Designing an antibody Fv against an acyl carrier protein

Binding a surface that mixes charged and oily side chains is a chemical balancing act: hydrophobic groups gain from being covered, while charges pay for losing water unless they find partners. The target here, an acyl carrier protein from Actinomycetes, presented such a surface, with acidic loop residues beside helices bearing leucines, a tyrosine and further charges. Every structure and outcome below came from computer prediction, and none was measured in an experiment.

Target: MTSPHTVEHTVLTVLSQILATTADDLRANPVLANYEWDSYSSLEALAQLESDLGIRFDLRAFNAASTVDDVIALAA

Starting Fv: VH: QVQLQQSGAELVKPGASVKLSCTPSGFSVTDDDMQWVKQRPEQGLEWIGRIDAGSNVIKYDPKFQGKATITADTSSNTAYLQLSSLTSEDTAVYYCASMKIDVEDLTIDKYWGQGTTVTVSS VL: DIEMTQSPSSLGVSVGEKVTMSCKSSQNLFQSVLKKNFLAWYQQKPGQSPKLLIYWASTRASGVPDRFTGTGSGTDFTLTISSVKAEDLAVYYCQQFYTGIFTFGAGTKLELK

Co-folded model of the target and the binder:
Amino acid sequence: MTSPHTVEHTVLTVLSQILATTADDLRANPVLANYEWDSYSSLEALAQLESDLGIRFDLRAFNAASTVDDVIALAA
Amino acid sequence: QVQLQQSGAELVKPGASVKLSCTPSGFSVTDDDMQWVKQRPEQGLEWIGRIDAGSNVIKYDPKFQGKATITADTSSNTAYLQLSSLTSEDTAVYYCASMKIDVEDLTIDKYWGQGTTVTVSS
Amino acid sequence: DIEMTQSPSSLGVSVGEKVTMSCKSSQNLFQSVLKKNFLAWYQQKPGQSPKLLIYWASTRASGVPDRFTGTGSGTDFTLTISSVKAEDLAVYYCQQFYTGIFTFGAGTKLELK
Repeated sequence: MTSPHTVEHTVLTVLSQILATTADDLRANPVLANYEWDSYSSLEALAQLESDLGIRFDLRAFNAASTVDDVIALAA
Repeated sequence: QVQLQQSGAELVKPGASVKLSCTPSGFSVTDDDMQWVKQRPEQGLEWIGRIDAGSNVIKYDPKFQGKATITADTSSNTAYLQLSSLTSEDTAVYYCASMKIDVEDLTIDKYWGQGTTVTVSS
Repeated sequence: DIEMTQSPSSLGVSVGEKVTMSCKSSQNLFQSVLKKNFLAWYQQKPGQSPKLLIYWASTRASGVPDRFTGTGSGTDFTLTISSVKAEDLAVYYCQQFYTGIFTFGAGTKLELK
């Protein structure tokens, strides 16, 4: 079972890699649209997060995510 | 009825720049990825890059970094390809294309323009 | 970068015969979330713009005849035309769209004997 801190850490790690930024930058600037966030990067993120967290996301809900916090909430 | 209307043929001198346009009918440039593809005479397709104007993401094949600049203007509903420092290697037909993946049923809609011939001659 | 290798470069066939052509990717194109291979096939007839034939490796685009079949997964893909017609004379390109940077193969030219 994945703790809330492990979920947040995993989301920040995956998103920082895909968006070529840092976890600290994502915490300070959590709006995904401020990065190169498109359908291809979001699918890459989704695949990696499902693998790392052992969960399945609802694709429609994931595509509607606007912030890092939205992604963390979907993973909970 | 969906169409991608491209600008007319260009005859240009080496060292010049050219800017090609692609205007969709039936949808907005912010709805789809707009892409550019090069085809030299009797040669295969080379993908240049794409713009997702809705997310402000632009990607290029590394071979075209510095050669090509892709933009979109939402007020005129037009995508553009600018080619700089033209040489004979840039003589080709340039296609625009659109691509949309429907998130609900995963169908892909793909449309192509008629192509624009660019001829670079001394 | 993902490299796409098509073979053969050209292929001669008689009307009514079955033809197969190969496309190989340097990288796995199967995306586990969507359960789709991010591979497309295009047909380009002489003097025309390309036309999408197959997407997700095996899904026919709207209006594409049943004689066109895409198969394969991961890195190895095949386009099959079960009974070739004269109108199928074209160059066939595969394309990966797994990353945000797409890549075409060099094409397979289909000719009638």

Numbering runs sequentially along each chain rather than following an antibody scheme, and binder residues are marked VH or VL. In the starting model, CDR-H2 faced the target's E36 and D38, CDR-H3 reached its R60, CDR-L1 lay on the hydrophobic patch around L43, and CDR-L3 met Y40.

Round 1. VH R50L was predicted to bind far worse than the starting design. The arginine, in CDR-H2, had formed a salt bridge with target D38 and packed against Y40. Leucine can pack but cannot pair with a carboxylate, which may be why the variant could not be placed reliably on the target.

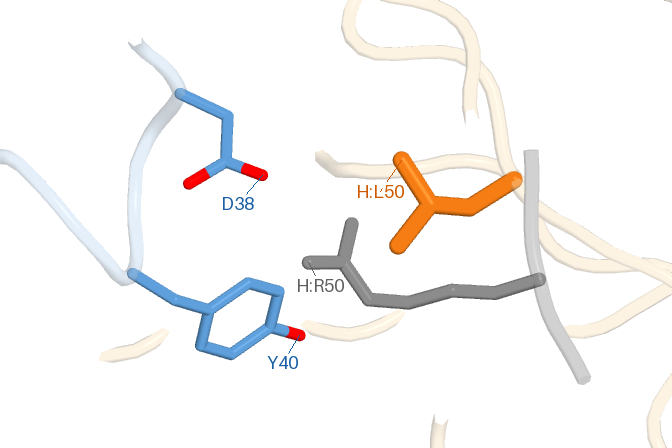
VH R50L near target D38 and Y40, with the old side chain in gray, the new one in orange and target residues in blue. These views use one predicted model apiece and draw its polar contacts as dashes; the text follows the consensus of the predictions, so the two can differ.

Round 2. VH R50N was also computed to be strongly unfavorable, again without a dependable binding geometry. Asparagine is polar but short and uncharged, so polarity alone apparently could not replace arginine's pairing with target D38. The starting design was retained.

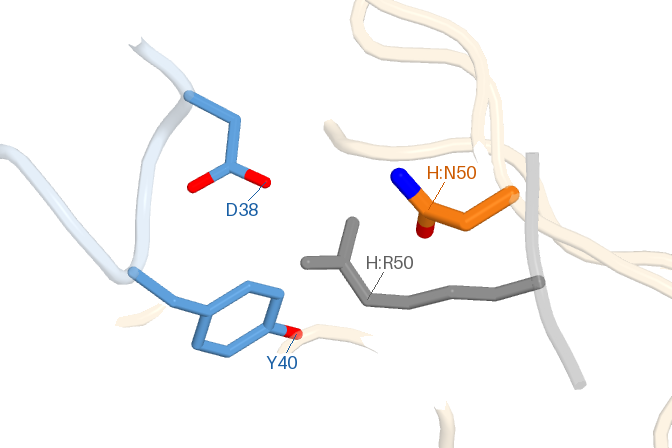
VH R50N beside target D38 and Y40.

Round 3. VH D52E was predicted to be beneficial and became the best design so far. This CDR-H2 aspartate had offered only a like charge near target D38. Glutamate stayed near that charge, but packed against D38 and S39 and hydrogen-bonded to both the backbone and side chain of S39, suggesting that the extra methylene supplied useful reach. The binder also shifted: VH D33 and VH I101 engaged target Y40, while VH E104 lost its salt bridge to R60 and VL Q31 its hydrogen bond to the L43 backbone.

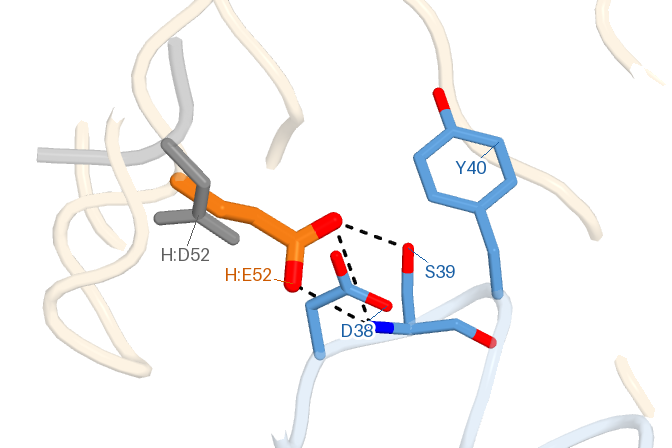
VH D52E with target D38, S39 and Y40.

Round 4. VH E52R was predicted to bind much worse than the best design so far. A positive charge near target D38 looks attractive on paper, yet the model found no convincing arrangement. Arginine is longer than glutamate and cannot accept hydrogen bonds with its side chain, so it probably could not reproduce the fit against S39.

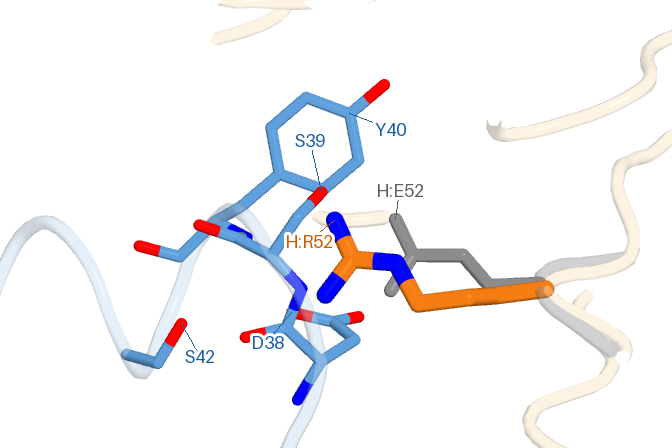
VH E52R, laid onto the earlier design's pose, with target D38, S39, Y40 and S42.

Round 5. VL Q31N, in CDR-L1, was computed to be unfavorable. The glutamine had only grazed target E44, and the shorter asparagine grazed A47 instead. Elsewhere the R60 salt bridge returned and VL F38 met L43, but VH I101, V103 and E104 lost packing against target L43 or L59. The cost may have come from this loosening of CDR-H3.

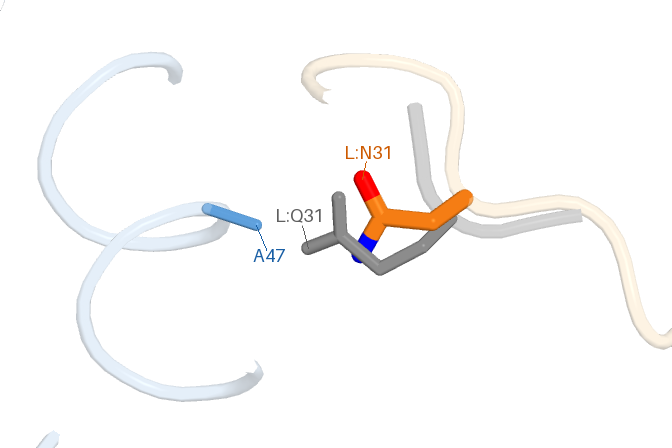
VL Q31N near target A47, with the old binder laid onto the new pose.

Round 6. The mutation VL L34I was predicted to be deleterious. The CDR-L1 leucine had packed against target L43 and A47, whereas isoleucine just brushed L46. The two are isomers, but isoleucine branches closer to the backbone, so shape seemed to matter as well as hydrophobicity.

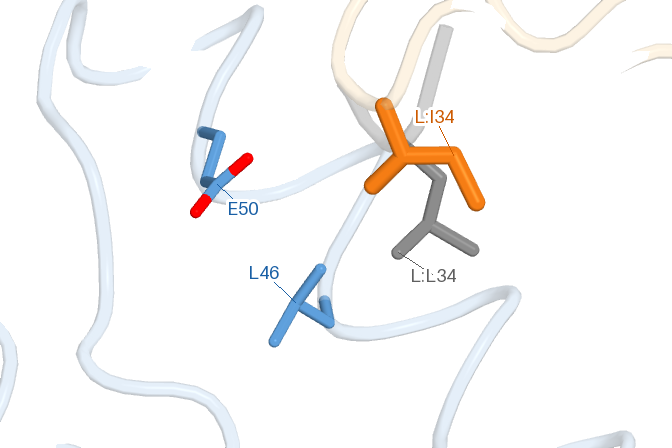
VL L34I near target L46 and E50, with the old binder laid onto the new pose.

Round 7. VH E52Y was computed to be highly unfavorable. Glutamate's hydrogen bonds to target S39 gave way to a complex too uncertain to interpret. Taken with aspartate and arginine, the result suggested a position that needed an acceptor with sufficient reach and little bulk.

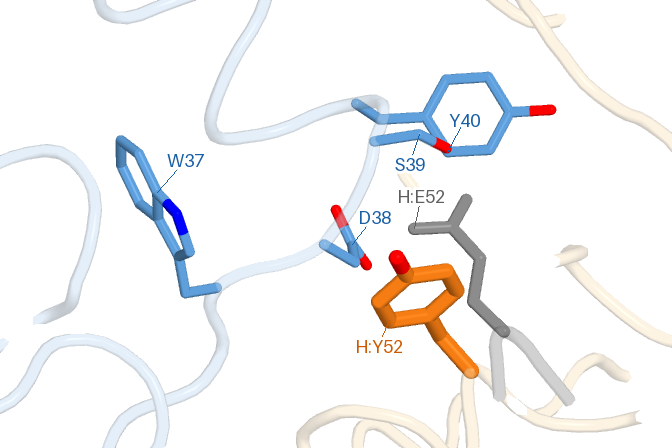
VH E52Y among target W37, D38, S39 and Y40.

Round 8. VH K59R, in CDR-H2, was predicted to be neutral, and lysine stayed. Arginine preserved the salt bridge to target E36 and added packing against it, while VH V103 lost contact with target L59. Either positive side chain appeared adequate.

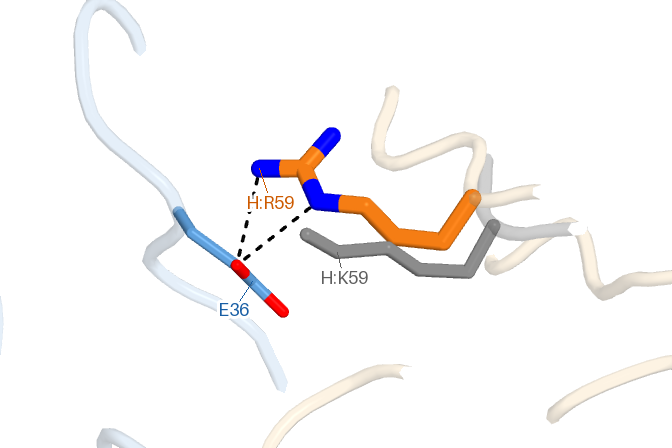
VH K59R next to target E36.

Round 9. With VH I58T, the Fv was predicted to bind better, and the mutation was carried forward alongside VH D52E. The CDR-H2 isoleucine had no consistent target contact and threonine scarcely reached E36, so the benefit was probably indirect. The binder shifted, restoring the bonds from VH E104 to target R60 and from VL Q31 to the L43 backbone, and bringing VL V33 onto L43. In exchange, VH D33 and VH I101 left Y40.

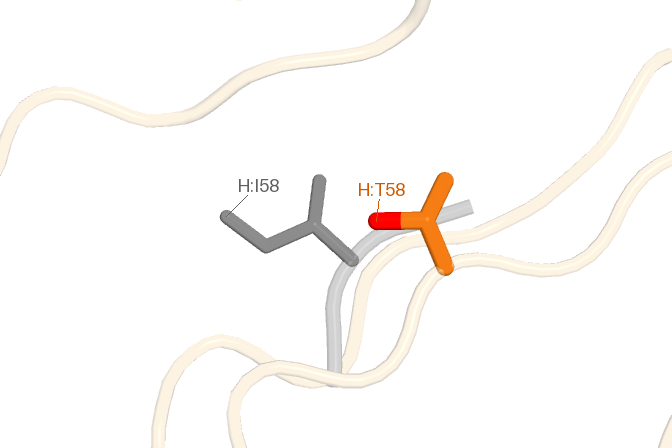
VH I58T, with no target residue close enough to be drawn.

Round 10. VL F102Y, in CDR-L3, was predicted to be strongly deleterious. Tyrosine kept phenylalanine's packing against target Y40 and added a hydrogen bond to it. Meanwhile VL F38 lost contact with L43, and VL K35 moved away from the like charge of target R56. These changes did not readily explain so large a penalty, though burying a hydroxyl can cost more than its hydrogen bond repays.

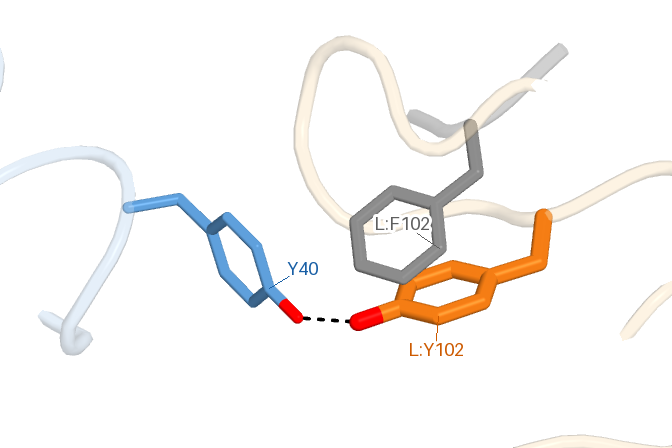
VL F102Y against target Y40.

Round 11. VL F102W was likewise predicted to bind far worse. Tryptophan held no lasting target contact where phenylalanine had packed on Y40. VH D33 engaged Y40, but the R60 salt bridge and the packing of VL F38 on L43 disappeared. Both replacements enlarged the side chain, suggesting little spare room here.

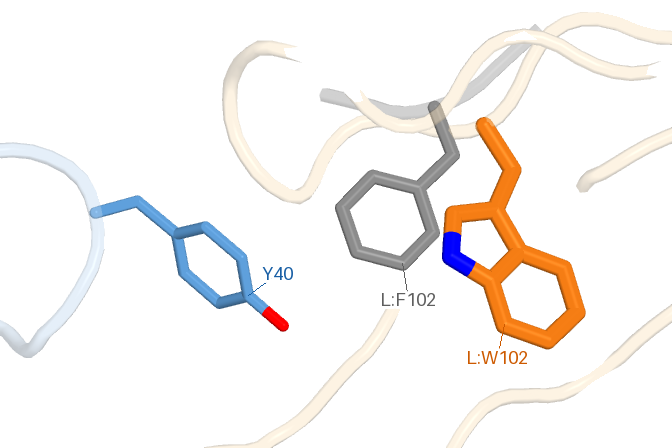
VL F102W near target Y40.

Round 12. For VH S55D, in CDR-H2, the effect was computed to be very unfavorable. Serine had packed against target D38, and aspartate touched both W37 and D38, bringing another negative charge to an acidic loop. Repulsion was a plausible cause. VH D33 and VH I101 returned to Y40, while VL Q31 and VL V33 lost contacts with the target's L43 and L46 patch.

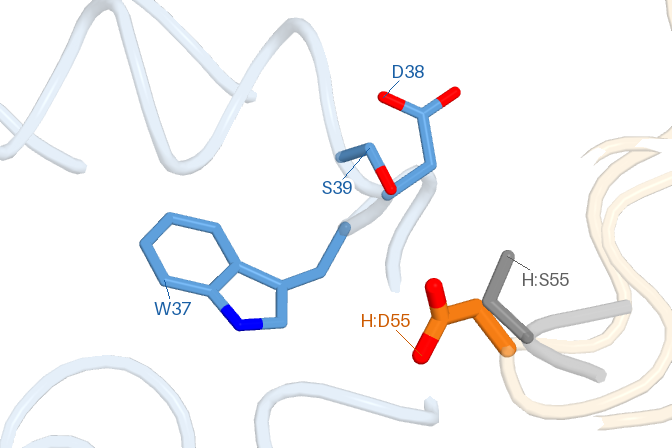
VH S55D with target W37, D38 and S39.

Round 13. VL T99G was predicted to be neutral and was not kept. The CDR-L3 threonine had been marginally in touch with target Y40, and glycine made no stable contact. The binder shifted, gaining VH contacts with Y40 while losing the R60 salt bridge and CDR-L1 contacts with L43, a trade that apparently balanced.

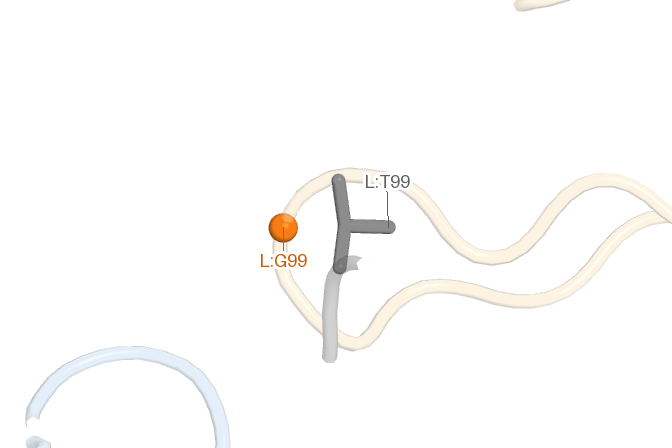
VL T99G, with no target residue near enough to be shown.

Round 14. VH E104Q, in CDR-H3, was predicted to bind worse. Glutamate had paired with target R60, whereas the uncharged glutamine packed against L59. The binder moved toward VH contacts with Y40, and CDR-L1 lost contacts with L43 and L46. The missing charge probably contributed, although rounds 3 and 13 had shed the same salt bridge without a net penalty.

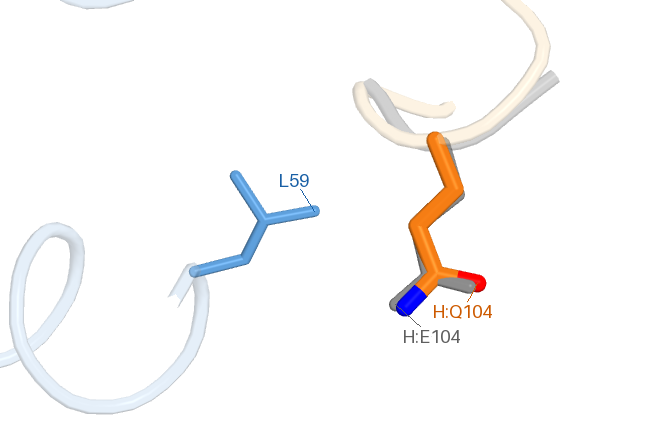
VH E104Q beside target L59, with the old binder laid onto the new pose.

Round 15. VH R50F was computed to be strongly unfavorable. The ring preserved packing against target Y40 but gave up the salt bridge to D38. In the shifted complex VH K59 paired with D38 instead, and VH D33 engaged Y40, but VH S55, VH E104 and VL Q31 lost contacts. As with leucine and asparagine, the likely deficit was a well-placed positive charge.

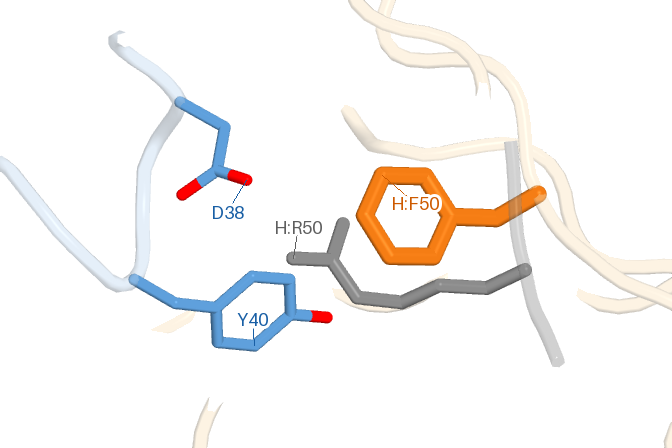
VH R50F with target D38 and Y40.

Round 16. VH K59Y was predicted to be highly deleterious. Lysine had packed against target E36 and formed a salt bridge with it, while the tyrosine variant had no trustworthy placement. Since arginine had been tolerated, the positive charge seemed to be the important feature.

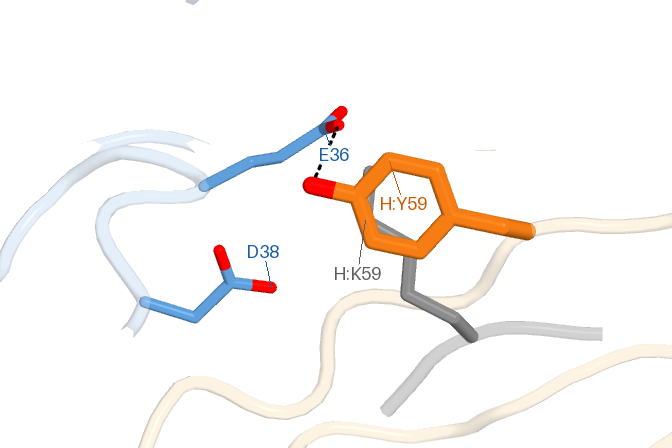
VH K59Y near target E36 and D38.

Round 17. VL F38M, in CDR-L1, was computed to be favorable and joined the best design so far. Phenylalanine had packed against target L43, whereas methionine only skimmed Y40. The contacts did not explain the gain, although a flexible side chain may have let its neighbors settle more comfortably.

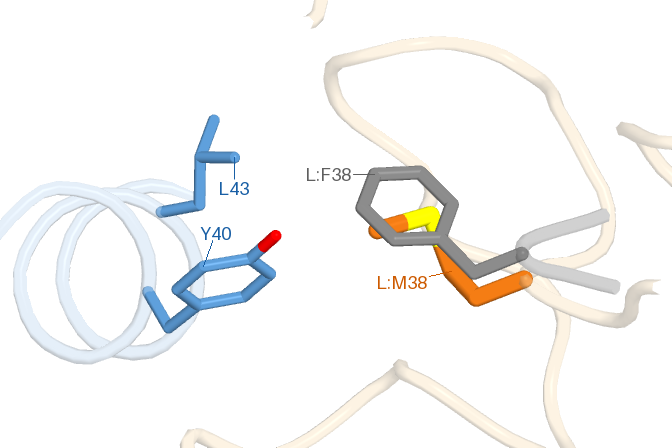
VL F38M near target Y40 and L43.

Round 18. VH T107I, in CDR-H3, was predicted to be neutral, so threonine remained. Neither residue made a persistent contact with the target, leaving the added hydrophobic surface nothing obvious to contribute.

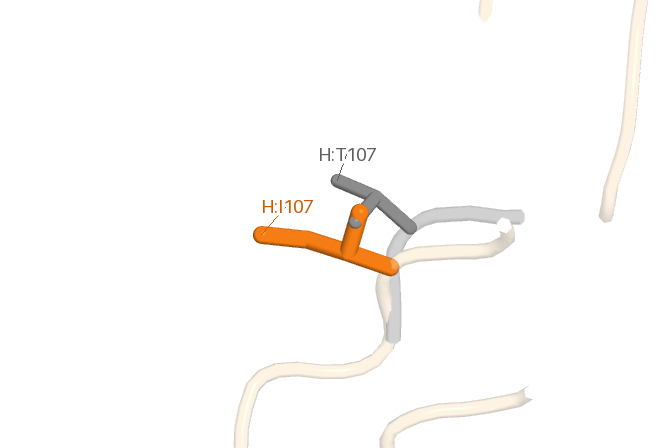
VH T107I, with no target residue within drawing range.

The best design overall combined VH D52E, VH I58T and VL F38M. It was predicted to bind far better than the starting Fv, and its interface was modelled with confidence.

Final Fv: VH: QVQLQQSGAELVKPGASVKLSCTPSGFSVTDDDMQWVKQRPEQGLEWIGRIEAGSNVTKYDPKFQGKATITADTSSNTAYLQLSSLTSEDTAVYYCASMKIDVEDLTIDKYWGQGTTVTVSS VL: DIEMTQSPSSLGVSVGEKVTMSCKSSQNLFQSVLKKNMLAWYQQKPGQSPKLLIYWASTRASGVPDRFTGTGSGTDFTLTISSVKAEDLAVYYCQQFYTGIFTFGAGTKLELK

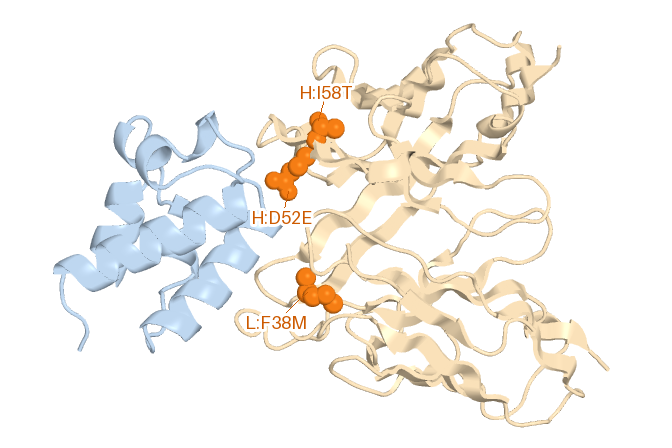
The whole final complex, with the target in pale blue, the binder in pale orange and side chains that differ from the start as orange spheres.

At the target's acidic loop, the predictions favored arginine at VH 50 against D38 and Y40, lysine or arginine at VH 59 against E36, and glutamate at VH 52 to reach S39. On the helices, they favored phenylalanine at VL 102 against Y40, glutamine at VL 31 for the L43 backbone, leucine at VL 34 beside VL V33 on the L43 patch, and glutamate at VH 104 opposite R60. Threonine at VH 58 and methionine at VL 38 were preferred despite little direct contact. The predictions argued against removing the paired charges, adding an acid at VH 55, enlarging VH 52 beyond glutamate or VL 102 beyond phenylalanine, and shortening VL Q31 or moving the branch point of VL L34.